# Side-chain replacements in a nanobody against the chaperone SycE

A lone phenylalanine is the only aromatic residue at this site on the type III secretion chaperone SycE from Parachlamydiaceae. It lies on a strand, near the end of a helix and an aspartate-bearing loop. All structures and changes in binding described here were computed, not measured.

Target sequence: MLIEKDIKKILNQLAGGDAIDVPFEGSDIRVRFLDDASKLSLTTSIYYGGNYIPSSVRRCLSHKSPFSHPSIRTYLSIDEQQYQIYLNYLGHPDVLNQRQLKDLIEEFAQLAEQWRLYLDEHDKNDLVHVRVK

Starting nanobody (VHH): EVQLVESGGGLVKPGGSLRLSCAASGFTSSNNASAWFRQAPGKEREFVSKIDGKGSISYADSVKGRFTISRDNAKNSLYLQMNSLRAEDTAVYYCARYDLVDDVLSRIWGQGTLVTVSS

Residues are numbered sequentially along each chain, not by an antibody scheme.

## Round 1: G53S

The complex with the binder bearing G53S was likely tighter than with the starting design. In CDR2, Gly53 had formed a backbone-to-backbone hydrogen bond with target Gly16. Serine kept it, packed against Gly16 and added a hydrogen bond to that residue's backbone, probably securing the helix end. The replacement was carried forward.

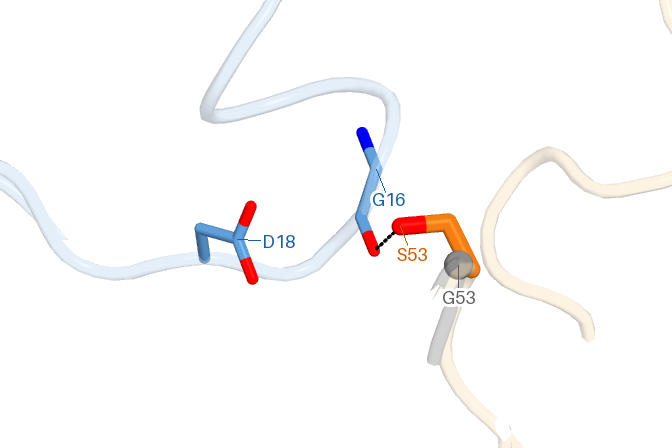
G53S beside target Gly16 and Asp18, with the old side chain gray, the new one orange and target residues blue. Each close-up shows one of several predicted models, with close polar atoms joined by dashes; a bond that most other predictions lack is treated as absent in the text.

## Round 2: Y98F

The binder with Y98F was a stronger predicted hit than the running best. Both rings at this CDR3 position lay against target Ala15 and Phe33, so the contacts did not explain the gain, although a hydroxyl may be costly to bury on so nonpolar a patch. Phe98 was retained.

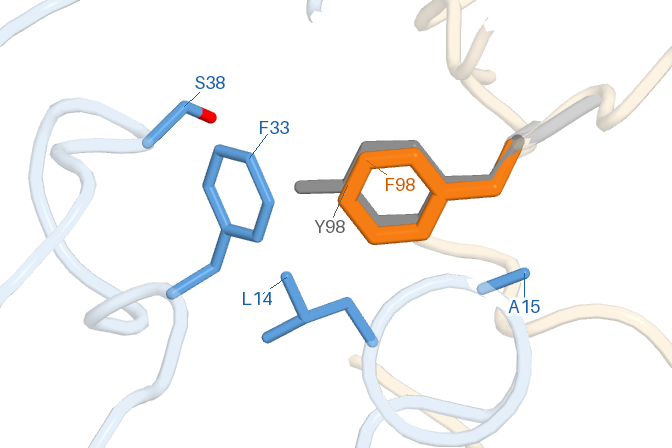
Y98F with target Leu14, Ala15, Phe33 and Ser38.

## Round 3: A33L

When A33L was introduced into the running best, predicted binding declined. This CDR1 position kept its backbone hydrogen bond to target Ala15, but its packing moved from target Gly16 to Gly17. New contacts from binder Asn31 to target Asn12 and binder Phe37 to target Asp36 did not compensate. The cause was unclear, and alanine stayed.

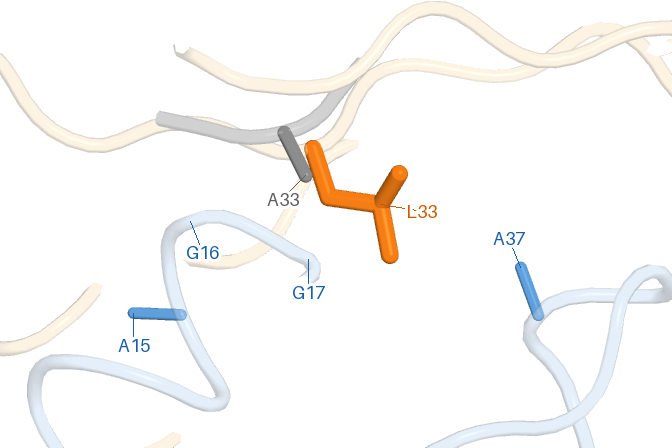
A33L with target Ala15, Gly16, Gly17 and Ala37.

## Round 4: A33V/K50H/R107Y

With A33V/K50H/R107Y, the complex was likely far looser than with the running best. Binder Val33 preserved alanine's contacts, whereas His50 in CDR2 lost lysine's salt bridge to target Asp35 and only grazed Asp36. In CDR3, Tyr107 exchanged arginine's hydrogen bond to target Ser38 for one to the Asp36 backbone and rested on Ala37. The missing salt bridge was a plausible cause, though not an isolated one.

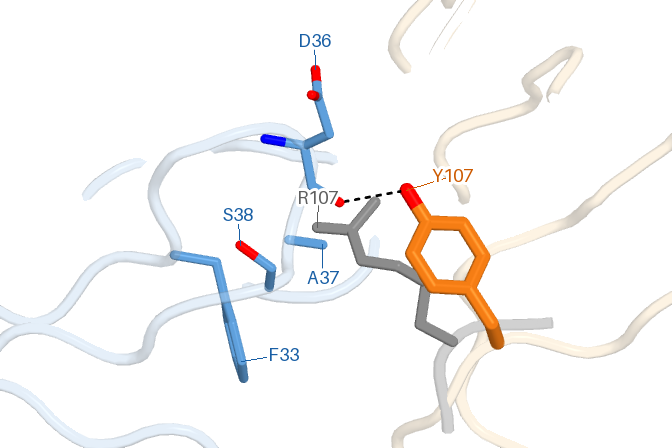
R107Y with target Phe33, Asp36, Ala37 and Ser38.

## Round 5: D103M/L105V/S106I

The binder with D103M/L105V/S106I, all in CDR3, was predicted to be a much weaker hit. Its Met103 reached target Leu11 but gave up aspartate's salt bridge to Lys8 and hydrogen bond to Gln98. Binder Val105 touched target Leu11 in place of Leu14 and Ala15, while Ile106 settled against target Val95. Lost polar bonds and poorer filling beside the helix may both have mattered.

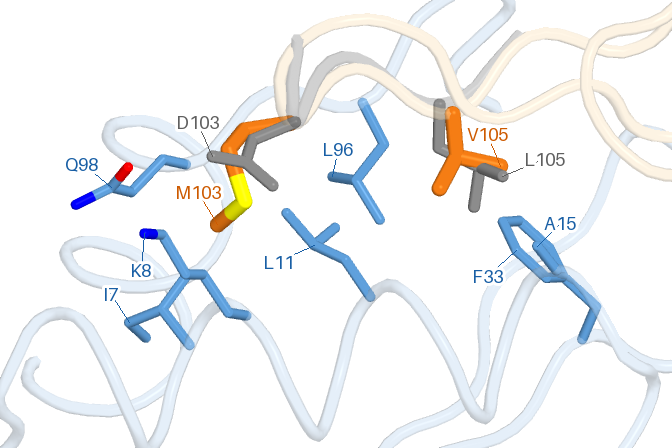
D103M and L105V with target Lys8, Leu11, Ala15, Phe33, Leu96 and Gln98.

## Round 6: D103Y

On introduction of D103Y, predicted binding held steady. Tyrosine still lay against target Lys8 and Gln98, without the salt bridge or hydrogen bond, and binder Val104 gained contact with target Asn97. The ring's broad surface, together with removal of a negative charge near target Glu4, may have balanced the losses. The running best kept Asp103.

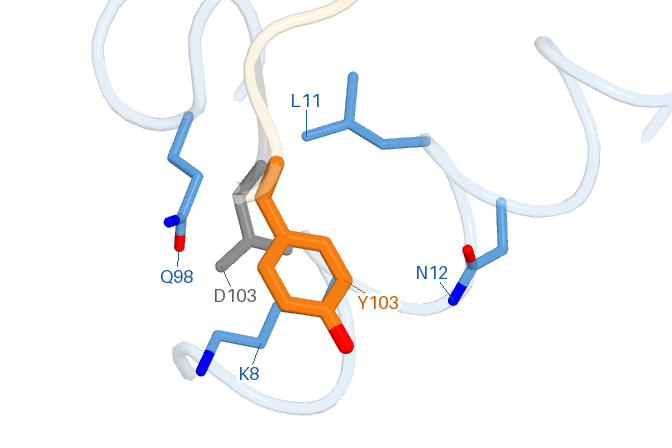
D103Y with target Lys8, Leu11, Asn12 and Gln98.

## Round 7: D52H

The complex bearing D52H was likely no different in strength from the running best. In CDR2, Asp52 had sat near the like charge of target Asp18. Histidine hydrogen-bonded to Asp18 and the Gly16 backbone and packed along Gly16 to Asp18. However, binder Lys54 lost its salt bridge to Asp18, perhaps cancelling the benefit, and histidine was not adopted.

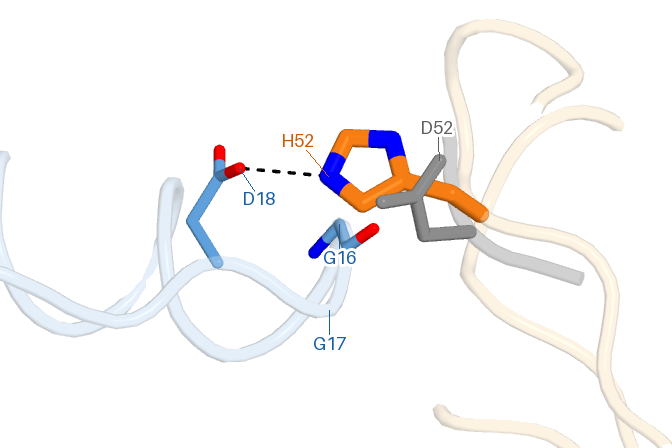
D52H with target Gly16, Gly17 and Asp18.

## Round 8: D103Q

D103Q gave a weaker predicted hit than the running best. Glutamine preserved the packing on target Lys8 and Gln98 and the hydrogen bond to Gln98, but not the Lys8 salt bridge. Relieving repulsion from target Glu4 was apparently not enough without a surface as broad as tyrosine's.

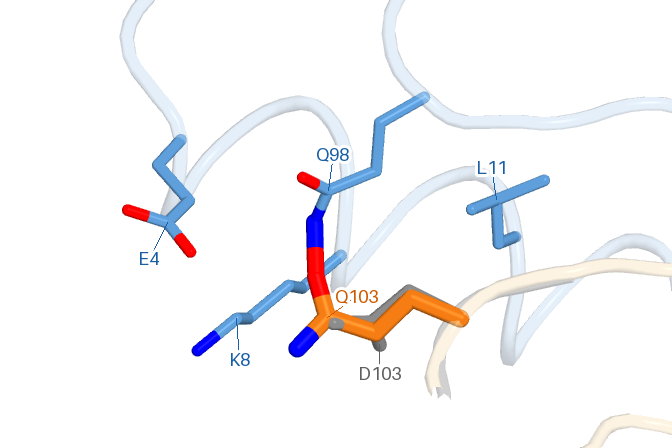
D103Q with target Glu4, Lys8, Leu11 and Gln98.

## Round 9: L105I

When L105I entered the running best, modelled binding declined. Isoleucine maintained leucine's contacts with target Leu14, Ala15 and Phe33 and its backbone hydrogen bond with Leu96, and also reached Leu11. These contacts did not account for the decline, but branching close to the backbone, shared by valine in round 5, may have fitted poorly.

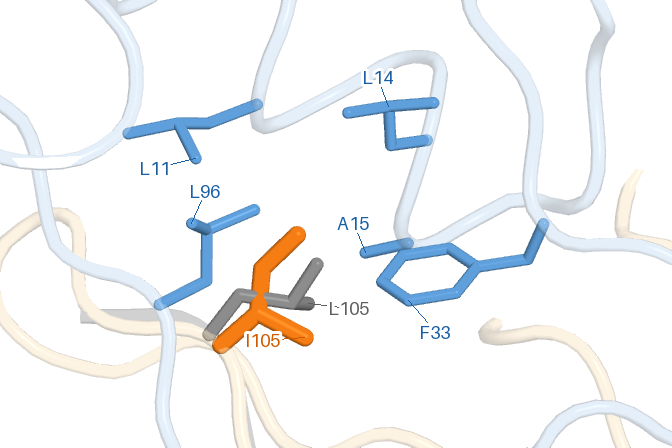
L105I with target Leu11, Leu14, Ala15, Phe33 and Leu96.

## Round 10: D52E/S53H/L100F

The complex formed with D52E/S53H/L100F was likely much looser. Binder Glu52 touched target Gly17 but left a negative charge near Asp18, whose salt bridge to binder Lys54 disappeared. Binder His53 lacked serine's extra hydrogen bond to target Gly16. In CDR3, Phe100 met target Leu11, Asn12 and Ala15, as leucine had. Weakened polar anchoring or added bulk could have been responsible, but the effects were not separated.

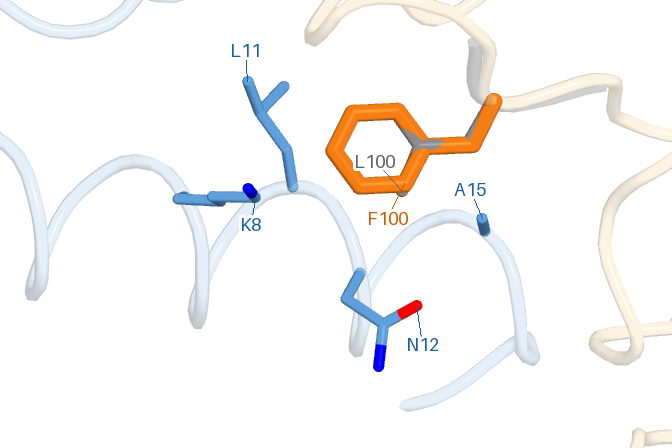
L100F with target Lys8, Leu11, Asn12 and Ala15.

## Round 11: S58L/S106Y/R107D

The binder with S58L/S106Y/R107D was computed to be a far weaker hit. It could not be placed reliably on the target, so its contacts were unknown. Previously, Ser58 in CDR2 had hydrogen-bonded to target Asp35 and Arg107 to target Ser38, while Ser106 had brushed target Asp94 and Val95. Removing those donors and adding negative charge near an acidic loop may have been harmful.

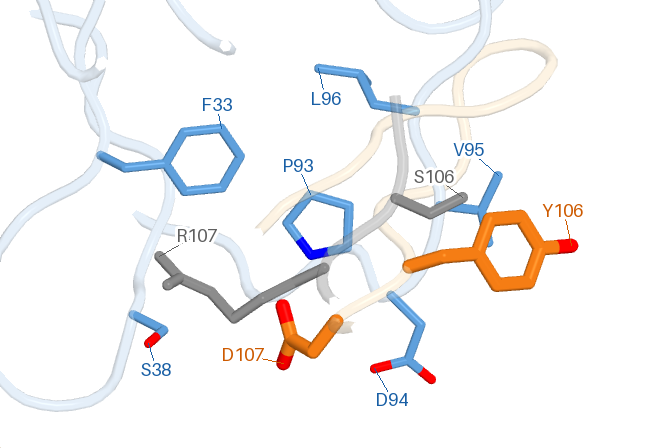
R107D and S106Y, laid onto the earlier design's pose, with target Phe33, Ser38 and Pro93 to Leu96.

## Round 12: S58R

With S58R introduced, binding was expected to stay level. Arginine replaced serine's hydrogen bond to target Asp35 with packing and a salt bridge. Because binder Lys50 already paired with that aspartate, another positive charge may have added little. Ser58 remained.

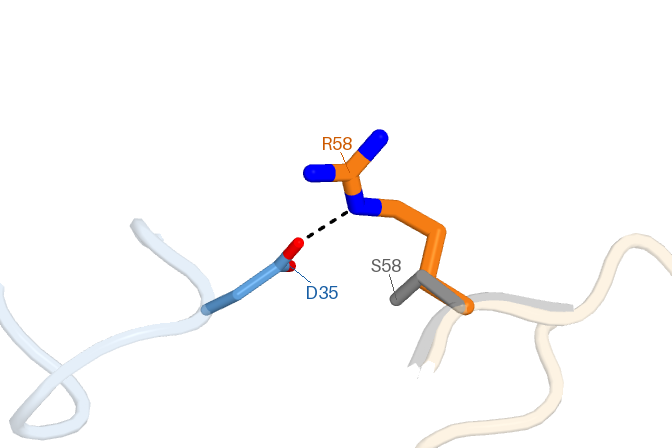
S58R with target Asp35.

## Round 13: D103Y/S106R/R107L

The complex bearing D103Y/S106R/R107L was likely tighter than with the running best. Binder Tyr103 again traded polar bonds for packing alone on target Lys8 and Gln98. Arg106 lay against target Val95, which serine had scarcely reached, and Leu107 covered target Ala37 and Ser38 without arginine's hydrogen bond. Framework Phe37 also gained contact with target Asp36 and Ala37, and binder Leu105 packed against target Leu96.

Since D103Y alone had been neutral, the gain probably involved added packing from binder position 106, 107 or both. All three replacements were carried forward.

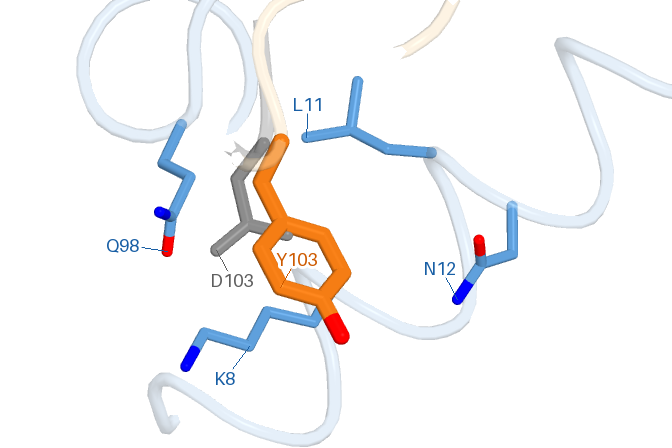
D103Y with target Lys8, Leu11, Asn12 and Gln98.

## Round 14: A33L

The binder with A33L was predicted to be a comparable hit to the updated running best. Leucine again kept the backbone bond to target Ala15 and reached Gly17, while binder Phe98 lost contact with target Ala37. The contacts left the difference from round 3 unexplained, but the larger side chain helped in neither setting, and alanine was kept.

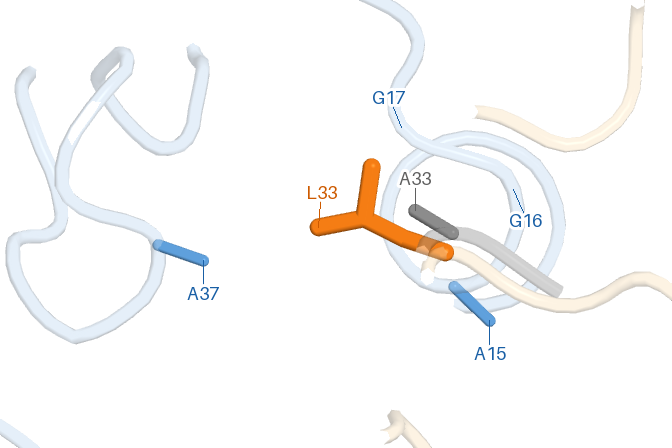
A33L with target Ala15, Gly16, Gly17 and Ala37.

## Round 15: K50D/S53N/F98V

When K50D/S53N/F98V was introduced, predicted binding declined. Binder Asp50 lost lysine's salt bridge to target Asp35 and hydrogen bond to the Leu34 backbone, and faced a like charge at target Asp36 instead of Arg32. Asn53 lacked serine's extra bond to target Gly16. Val98 still touched target Ala15 and Phe33 but exchanged Ala37 for Leu34, and framework Phe37 likewise shifted onto Leu34. Any of these changes could have contributed, and none was retained.

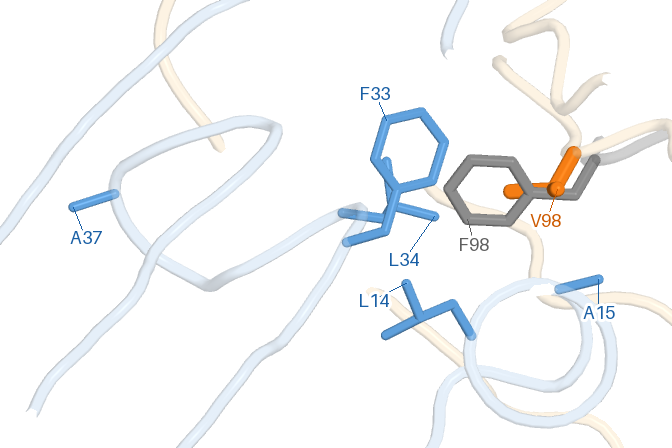
F98V with target Leu14, Ala15, Phe33, Leu34 and Ala37.

## G53S/Y98F/D103Y/S106R/R107L

The best design overall combined the replacements of rounds 1, 2 and 13. It was predicted to bind far better than the start, with a confidently modelled interface.

Final sequence: EVQLVESGGGLVKPGGSLRLSCAASGFTSSNNASAWFRQAPGKEREFVSKIDSKGSISYADSVKGRFTISRDNAKNSLYLQMNSLRAEDTAVYYCARFDLVDYVLRLIWGQGTLVTVSS

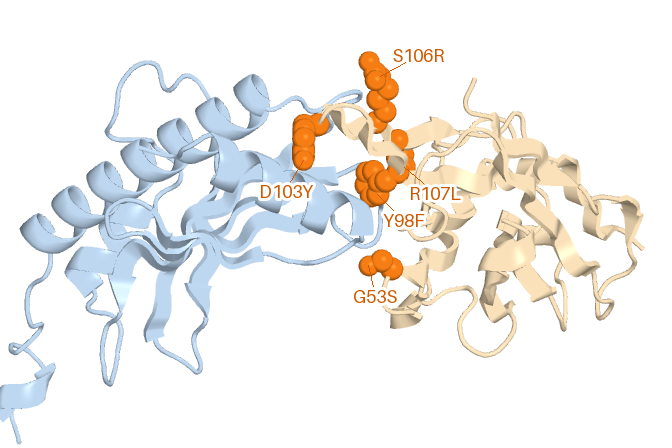
The whole final complex, with the target pale blue, the binder pale orange and side chains that differ from the start as orange spheres.

The predictions favored a largely nonpolar CDR3 over the target's helix and Phe33, with phenylalanine at binder position 98 and leucines at 100 and 105. Tyr103, Arg106 and Leu107 were favored as a set around this core. Elsewhere, the preferred binder had alanine at 33, serine at 53 bonding to target Gly16, and lysine at 50 pairing with target Asp35, although positions 50 and 100 were never varied alone.

The predictions argued against a ring hydroxyl at binder position 98, glutamine at 103 and branching near the backbone at 105. Combined replacements also cautioned, less decisively, against larger residues at 53 and negative charge at 50 or 107, beside the target's acidic loop.